Shaping a nanobody against spinach ferredoxin–NADP reductase

The target is the FAD-binding domain of spinach chloroplast ferredoxin–NADP reductase: KTPYVGRCLLNTKITGDDAPGETWHMVFSHEGEIPYREGQSVGVIPDGEDKNGKPHKLRLYSIASSALGDFGDAKSVSLCVKRLIYTNDAGETIKGVCSNFLCDLKPGAEVKLTGPVGKEMLM

The starting binder is a nanobody of 124 residues: EVQLVESGGGLVQPGGSLTLSCAASGFTSIIFPMAWYRQAPGKKRELVAGILSNGVTRYMDSVKGRFTISRDNAKNSVYLQMNSLRAEDTAVYYCATKYIIVRGGYYSPPIALWGQGTLVTVSS

A model of the two together, with the target as the first chain:
Amino acid sequence: KTPYVGRCLLNTKITGDDAPGETWHMVFSHEGEIPYREGQSVGVIPDGEDKNGKPHKLRLYSIASSALGDFGDAKSVSLCVKRLIYTNDAGETIKGVCSNFLCDLKPGAEVKLTGPVGKEMLM
Amino acid sequence: EVQLVESGGGLVQPGGSLTLSCAASGFTSIIFPMAWYRQAPGKKRELVAGILSNGVTRYMDSVKGRFTISRDNAKNSVYLQMNSLRAEDTAVYYCATKYIIVRGGYYSPPIALWGQGTLVTVSS
């Protein structure tokens, strides 16, 4: 399925300077193309390519806005994303690809979105 | 702990103006979207205008050009300037936001917060 190309409207760090990590609140436009409900998730495909030269795999993020979106018009979706940075057992600093992509977005930037996806397993 | 308090409603003639105010307390700074909604008798509550912390705004079509939403982040306040008022603008107007609580490595689901509303009556 082709991802929808949304646009970042806002990206604000919401954790204080004394917090042990960074959590960011970001708002994306979707103009009605992602008709989600509370409790669902969206997929995000980071820009760039993985180590094999292929597009990055999507990562799922729980939606942080109501079904009516941030403006109440059902045309935006927000996420709360913790920037993933940790030190592995070898002492190397590792940055999560998608979380750092999202936390670095600026207003006006494009973002590839998929979904929504629900929580139920139906087969 | 957090509260939204609206003020500025009243009775006004068609073509008149009112300014609604919404003061947020319990926040150090409002970083979340803020919006005005209204509900006329027998109608569903509907978005009027919304504003993000960086000033990006959205308006319902019927109020574009007549209403202006603004915010003063230093005062944790949001305003709705209503000009060229019409009888169909008669409603209870509510200020609203959704916020999250962040503690340590955890954050809450979005929490809705509504003011108690301020009545605007447009009548000749």

The target site spans strands and loops. The strands present Leu9, Leu10, His25, Val27 and Cys80, while the loops add Ile14, Glu31 and a stretch where aromatic Phe71 sits between acidic Asp70 and Asp73. The nanobody meets this surface with its three binding loops, CDR1 to CDR3, and part of its framework. Numbering is sequential along each chain and follows no antibody scheme.

All structures and shifts in binding here come from computation, not experiment. Each trial makes a replacement in the parent, the best design so far.

Trial 1. What happens on changing the binder's proline 33 to methionine? This CDR1 proline rests against the target's His25 and Asp70.

Prediction: The design comes out far ahead and becomes the parent. The nanobody shifts, and Met33 lies against target Phe71. Binder Tyr37 and Lys98 gain hydrogen bonds to the target backbone at Phe71 and Gly69, respectively, and binder Phe32 reaches target Leu10, while some other contacts lapse. The longer, flexible side chain may allow a better seating overall.

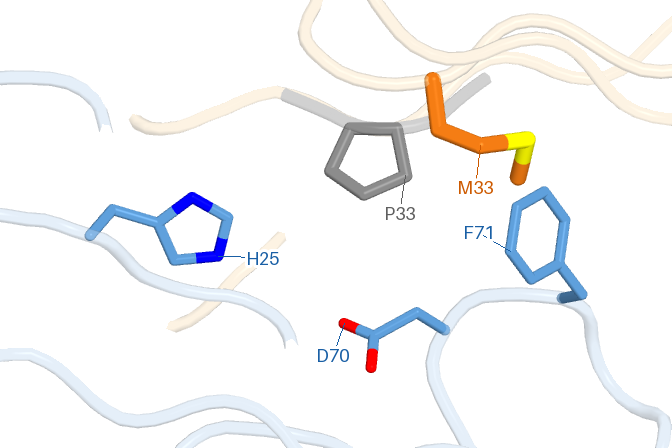
Proline 33 to methionine, with the old side chain gray, the new one orange, and target His25, Asp70 and Phe71 blue. Here and below, any dashes link polar atoms that lie close in one sampled model; the text follows the consensus of the predictions, so the two can differ.

Trial 2. In CDR2, Asn54 hydrogen bonds to the backbone of target Leu9 and touches Leu10. What comes of changing asparagine 54 to aspartate?

Prediction: The replacement is computed to be slightly favorable and is carried forward. Asp54 keeps the Leu10 contact but loses the hydrogen bond. Binder Phe32 and Met33 now meet target Asp70, and binder Val56 meets target Leu9, which may just outweigh that loss.

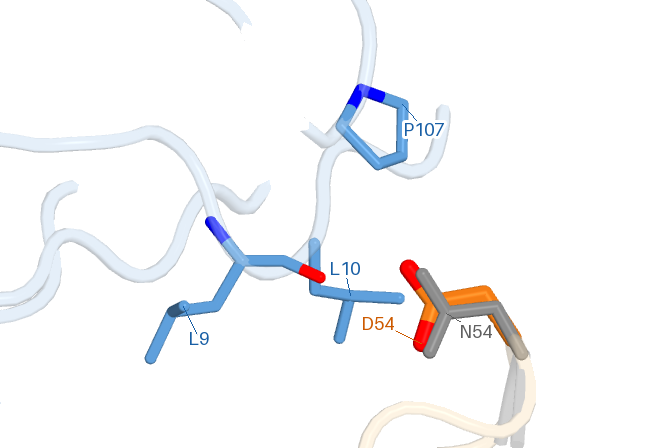
Asparagine 54 to aspartate, beside target Leu9, Leu10 and Pro107.

Trial 3. How does the design respond to lengthening aspartate 54 to glutamate? The parent's aspartate leans on target Leu10.

Prediction: It comes out far behind, so aspartate stays. Glu54 touches target Pro107 as well as Leu10, but binder Arg58 loses its salt bridge to target Asp73. Since the charge is unchanged, the extra length is the likely problem.

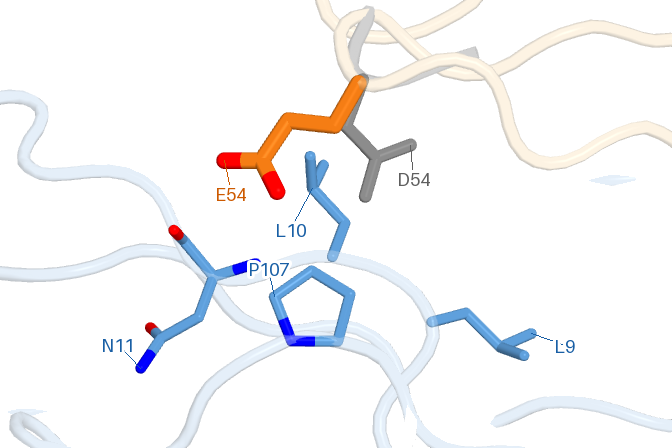
Aspartate 54 to glutamate, with target Leu9, Leu10, Asn11 and Pro107.

Trial 4. What about aspartate 54 to leucine, which swaps the acid beside target Leu10 for a hydrocarbon?

Prediction: This is computed to be strongly unfavorable and is dropped. Leu54 contacts target Leu10 and Pro107, while binder Pro110 leaves target Ala64. Despite its nonpolar neighbor, position 54 seems to prefer a short polar side chain.

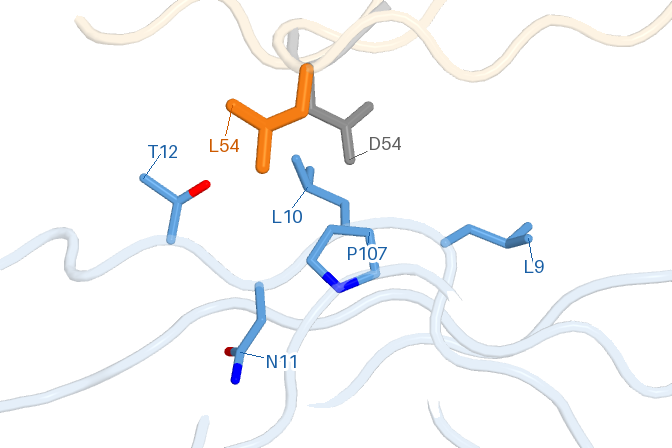
Aspartate 54 to leucine, near target Leu9 through Thr12 and Pro107.

Trial 5. Next door in CDR2, Ser53 only grazes target Leu10 and Thr12. What follows from changing serine 53 to leucine?

Prediction: The variant comes out behind, and serine is retained. Leu53 makes fuller contact with both residues, but binder Phe32 and Met33 lose target Asp70, and binder Val56 loses target Leu9. Those contacts arrived with Asp54, so the added bulk may undo that adjustment.

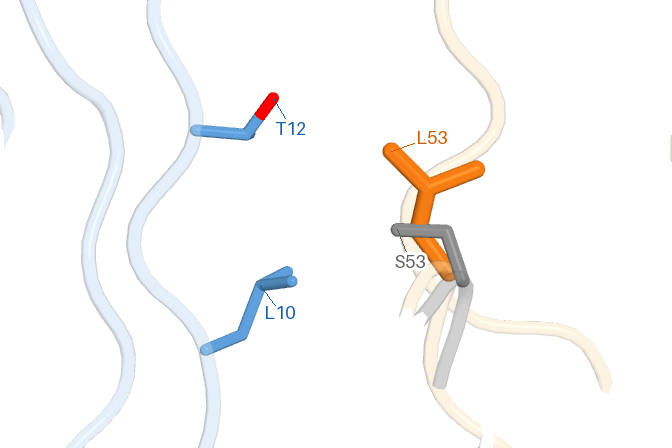
Serine 53 to leucine, with target Leu10 and Thr12.

Trial 6. What is the effect of changing glycine 50 to isoleucine? This CDR2 glycine makes only faint contact with target Phe71.

Prediction: The design falls far behind the parent and is set aside. The modelled complex is too uncertain to show new contacts. One possibility is that a branched side chain takes up room the target's Phe71 loop needs.

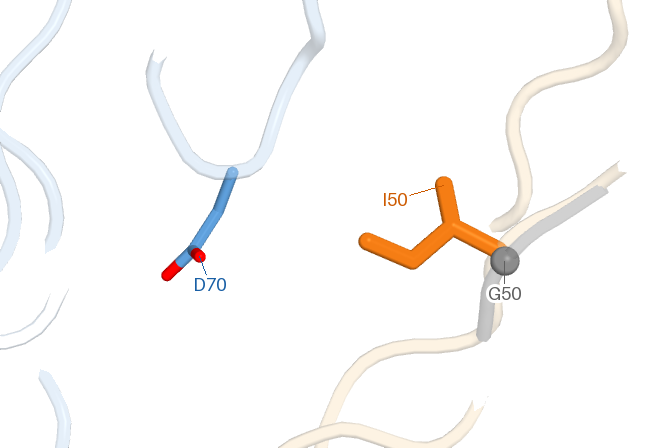
Glycine 50 to isoleucine near target Asp70, with the old binder laid onto the new pose.

Trial 7. In CDR3, Tyr107 lies against target Ile14, Thr23 and Cys80. What happens on trimming tyrosine 107 to serine?

Prediction: The two designs come out about level, and the parent stands. Ser107 hardly reaches those residues, while binder Val102 picks up target Thr15 and binder Pro110 picks up target Ser65. Either the ring contributes little or the rest of the loop compensates.

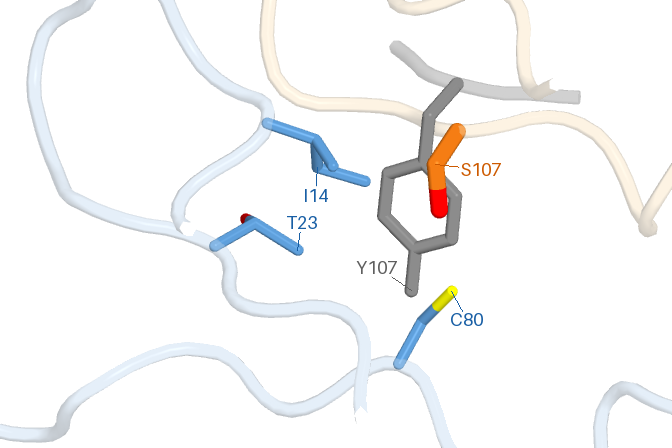
Tyrosine 107 to serine, with target Ile14, Thr23 and Cys80.

Trial 8. How does phenylalanine 32 to leucine fare? The parent's CDR1 ring touches target Leu10, His25 and Asp70.

Prediction: Leucine is computed to be highly unfavorable and is not kept. It holds on to His25 alone. Binder Lys98 loses a salt bridge to target Asp70, and binder Arg58 ends up near the similarly positive target Lys75. A broad, flat ring probably spans this patch in a way leucine cannot.

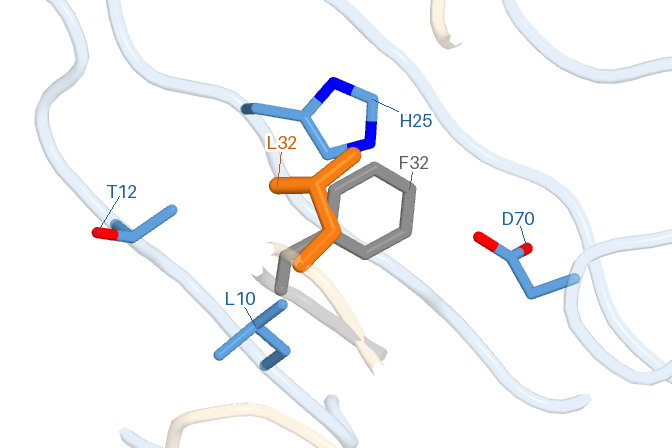
Phenylalanine 32 to leucine, among target Leu10, Thr12, His25 and Asp70.

Trial 9. Ile100 in CDR3 sits against target His25. What does shortening isoleucine 100 to valine do?

Prediction: The variant comes out far behind, leaving isoleucine in place. No reliable binding arrangement emerges, so contacts cannot explain why removing a single carbon costs so much.

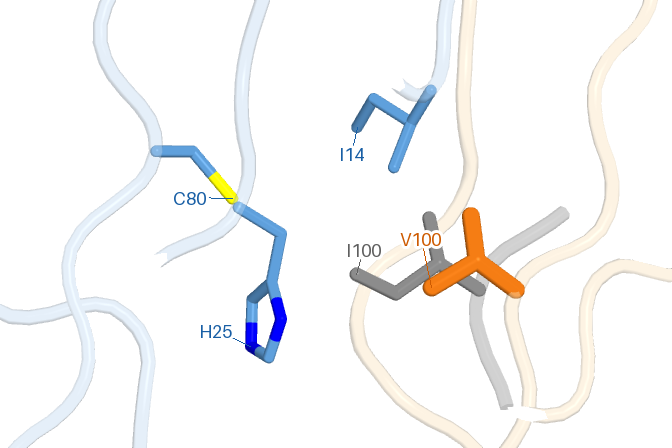
Isoleucine 100 to valine, with target Ile14, His25 and Cys80.

Trial 10. What results from changing phenylalanine 32 to tyrosine? This adds a hydroxyl to the ring that meets target Leu10, His25 and Asp70.

Prediction: Tyrosine comes out slightly ahead, and this design becomes the parent. Tyr32 keeps those contacts, reaches target Val27 and hydrogen bonds to Asp70. In exchange, Asp70 loses its contact with binder Met33, along with its salt bridge and backbone hydrogen bond to binder Lys98. That trade may be why the gain is small.

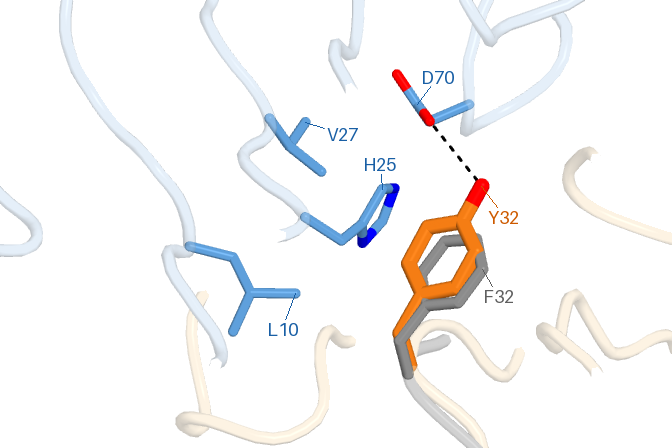
Phenylalanine 32 to tyrosine, among target Leu10, His25, Val27 and Asp70.

Trial 11. With Tyr32 in the binder, how does aspartate 54 to leucine compare? The aspartate still rests on target Leu10.

Prediction: The replacement is again computed to be unfavorable, and the parent is unchanged. Leu54 touches Leu10 too, and binder Ile30 gains target Ile14. These contacts do not account for the setback, though it fits a preference for a short polar residue.

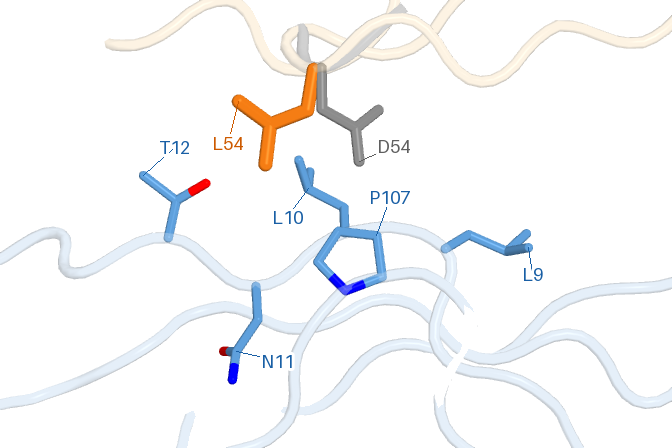
Aspartate 54 to leucine in the Tyr32 binder, near target Leu9 through Thr12 and Pro107.

Trial 12. Binder Tyr32 contacts target Leu10, His25 and Val27 and hydrogen bonds to Asp70. What about tyrosine 32 to threonine, which carries a hydroxyl on a smaller frame?

Prediction: Threonine comes out far behind and is discarded. Of those partners only His25 remains, although binder Lys98 regains its hydrogen bond to the Asp70 backbone. As with leucine here, the missing ring is the likely cause, and a hydroxyl without its reach appears to be no substitute.

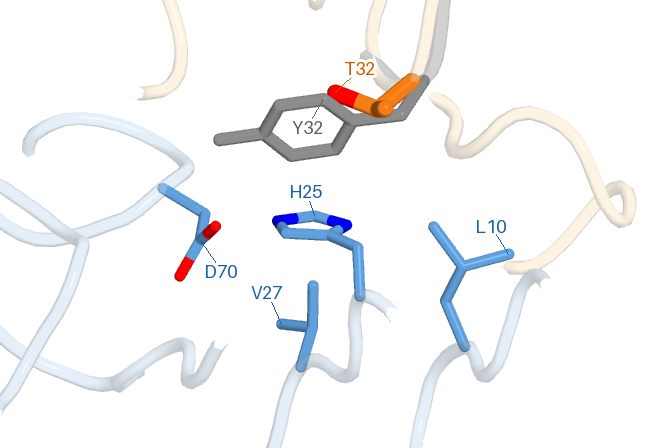
Tyrosine 32 to threonine, with target Leu10, His25, Val27 and Asp70.

Trial 13. What comes of changing lysine 98 to histidine? This CDR3 lysine hydrogen bonds to the backbone of target Gly69 and lies along Asp70.

Prediction: The change is computed to be unfavorable, so lysine stays. His98 bonds to the backbone of Asp70 instead, and binder Tyr32 loses its close fit against target Val27 and Asp70. A flexible, positive lysine probably suits this acidic loop better than a shorter, mostly neutral histidine.

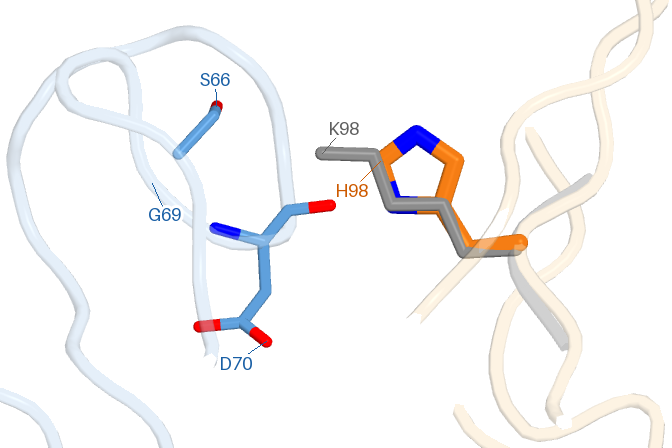
Lysine 98 to histidine, beside target Ser66, Gly69 and Asp70.

Trial 14. How does tyrosine 107 to threonine play out? The parent's tyrosine still covers target Ile14, Thr23 and Cys80.

Prediction: The replacement is computed to be roughly neutral and is not adopted. Thr107 retains only Ile14, while binder Ile100 and Val102 gain target Ile14 and Thr15, respectively. Together with the serine result, this suggests that the ring is dispensable, however well placed it looks.

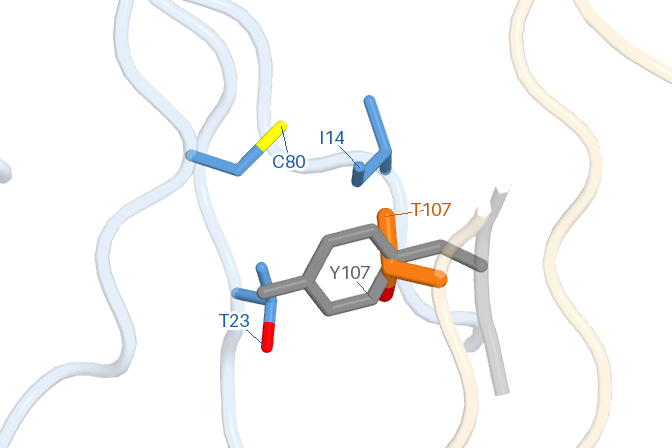
Tyrosine 107 to threonine, with target Ile14, Thr23 and Cys80.

Trial 15. Binder Asp54 touches target Leu10. What happens when aspartate 54 to phenylalanine puts an aromatic ring there?

Prediction: The design comes out well behind, by a large margin, and aspartate remains. Phe54 still meets Leu10, and binder Ile30 and Ile100 both gain target Ile14. The contacts offer no clear cause, but a large nonpolar ring departs from the short polar character this position seems to favor.

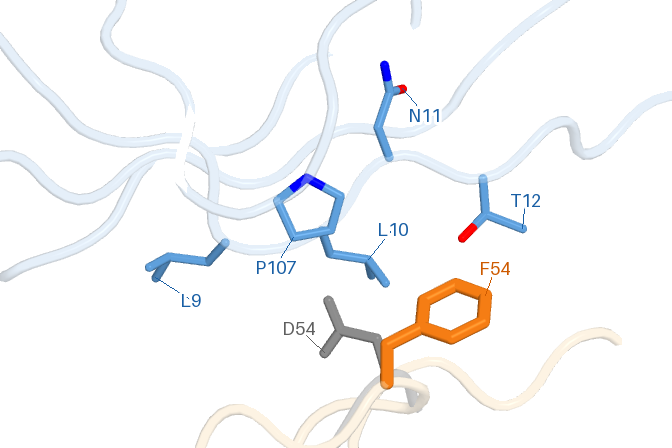
Aspartate 54 to phenylalanine, near target Leu9 through Thr12 and Pro107.

Trial 16. What is the effect of leucine 52 to phenylalanine? This CDR2 leucine nestles against target Leu9 and Phe71.

Prediction: It is computed to be strongly unfavorable, and leucine is kept. The nanobody cannot be placed with confidence, so its new contacts are unknown. The rigid ring may be too large for the space leucine fills.

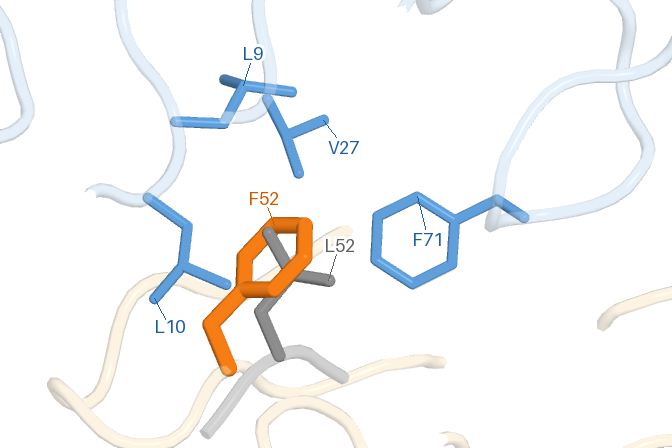
Leucine 52 to phenylalanine, with target Leu9, Leu10, Val27 and Phe71.

Trial 17. Binder Gly50 just brushes target Phe71. How does glycine 50 to leucine fare?

Prediction: The variant comes out far behind, and the parent holds. As with isoleucine, there is no trustworthy arrangement to inspect. Two differently branched side chains give the same result, which suggests that bulk itself is the difficulty.

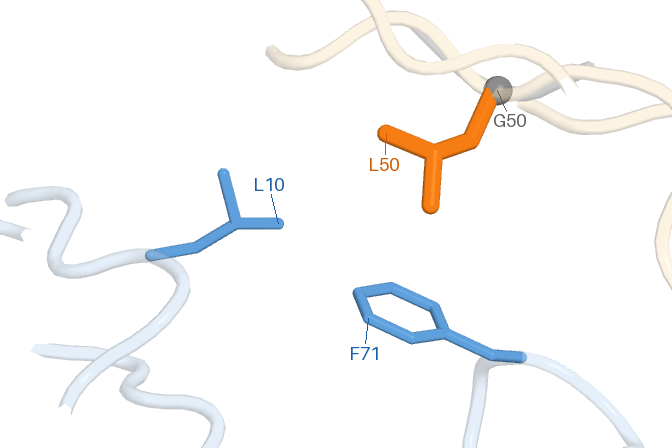
Glycine 50 to leucine near target Leu10 and Phe71, with the old binder laid onto the new pose.

The best design overall comes from trial 10 and combines proline 33 to methionine, asparagine 54 to aspartate and phenylalanine 32 to tyrosine. It comes out far ahead of the starting nanobody in the prediction, with a confidently modelled interface.

Its sequence is: EVQLVESGGGLVQPGGSLTLSCAASGFTSIIYMMAWYRQAPGKKRELVAGILSDGVTRYMDSVKGRFTISRDNAKNSVYLQMNSLRAEDTAVYYCATKYIIVRGGYYSPPIALWGQGTLVTVSS

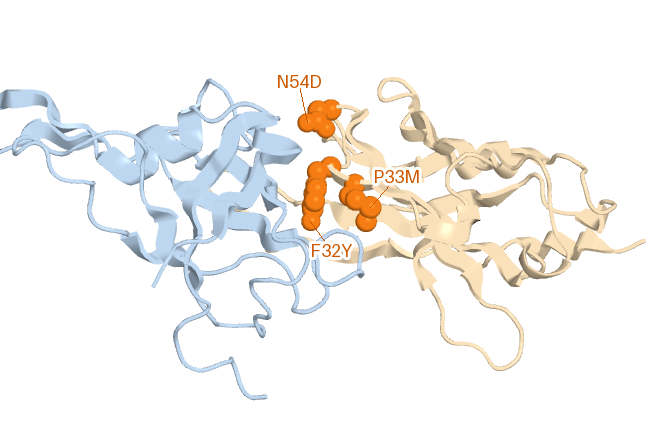
The whole final complex, with the target pale blue, the binder pale orange and the changed side chains Tyr32, Met33 and Asp54 as orange spheres.

What does this target want from a binder? The predictions favor a close fit around its loop from Gly69 to Asp73. Methionine at binder position 33, which brings the largest computed gain, joins Leu52 and Arg58 against target Phe71. Binder Tyr37 and Lys98 hydrogen bond to the loop's backbone, and Arg58 pairs with target Glu31 and Asp73, although no trial tests Tyr37 or Arg58 directly.

Over the target's strands, the predictions favor an aromatic ring at binder position 32, with tyrosine slightly preferred, isoleucine at 100 against target His25, and a short polar residue at 54, with aspartate narrowly ahead of asparagine. Position 107 is more forgiving and accepts serine or threonine.

The binder changes they disfavor are added bulk at 50, 52 or 53, a longer or nonpolar side chain at 54, loss of the ring at 32, histidine at 98 and valine at 100. In CDR2 especially, extra hydrophobic surface does not translate into better predicted binding.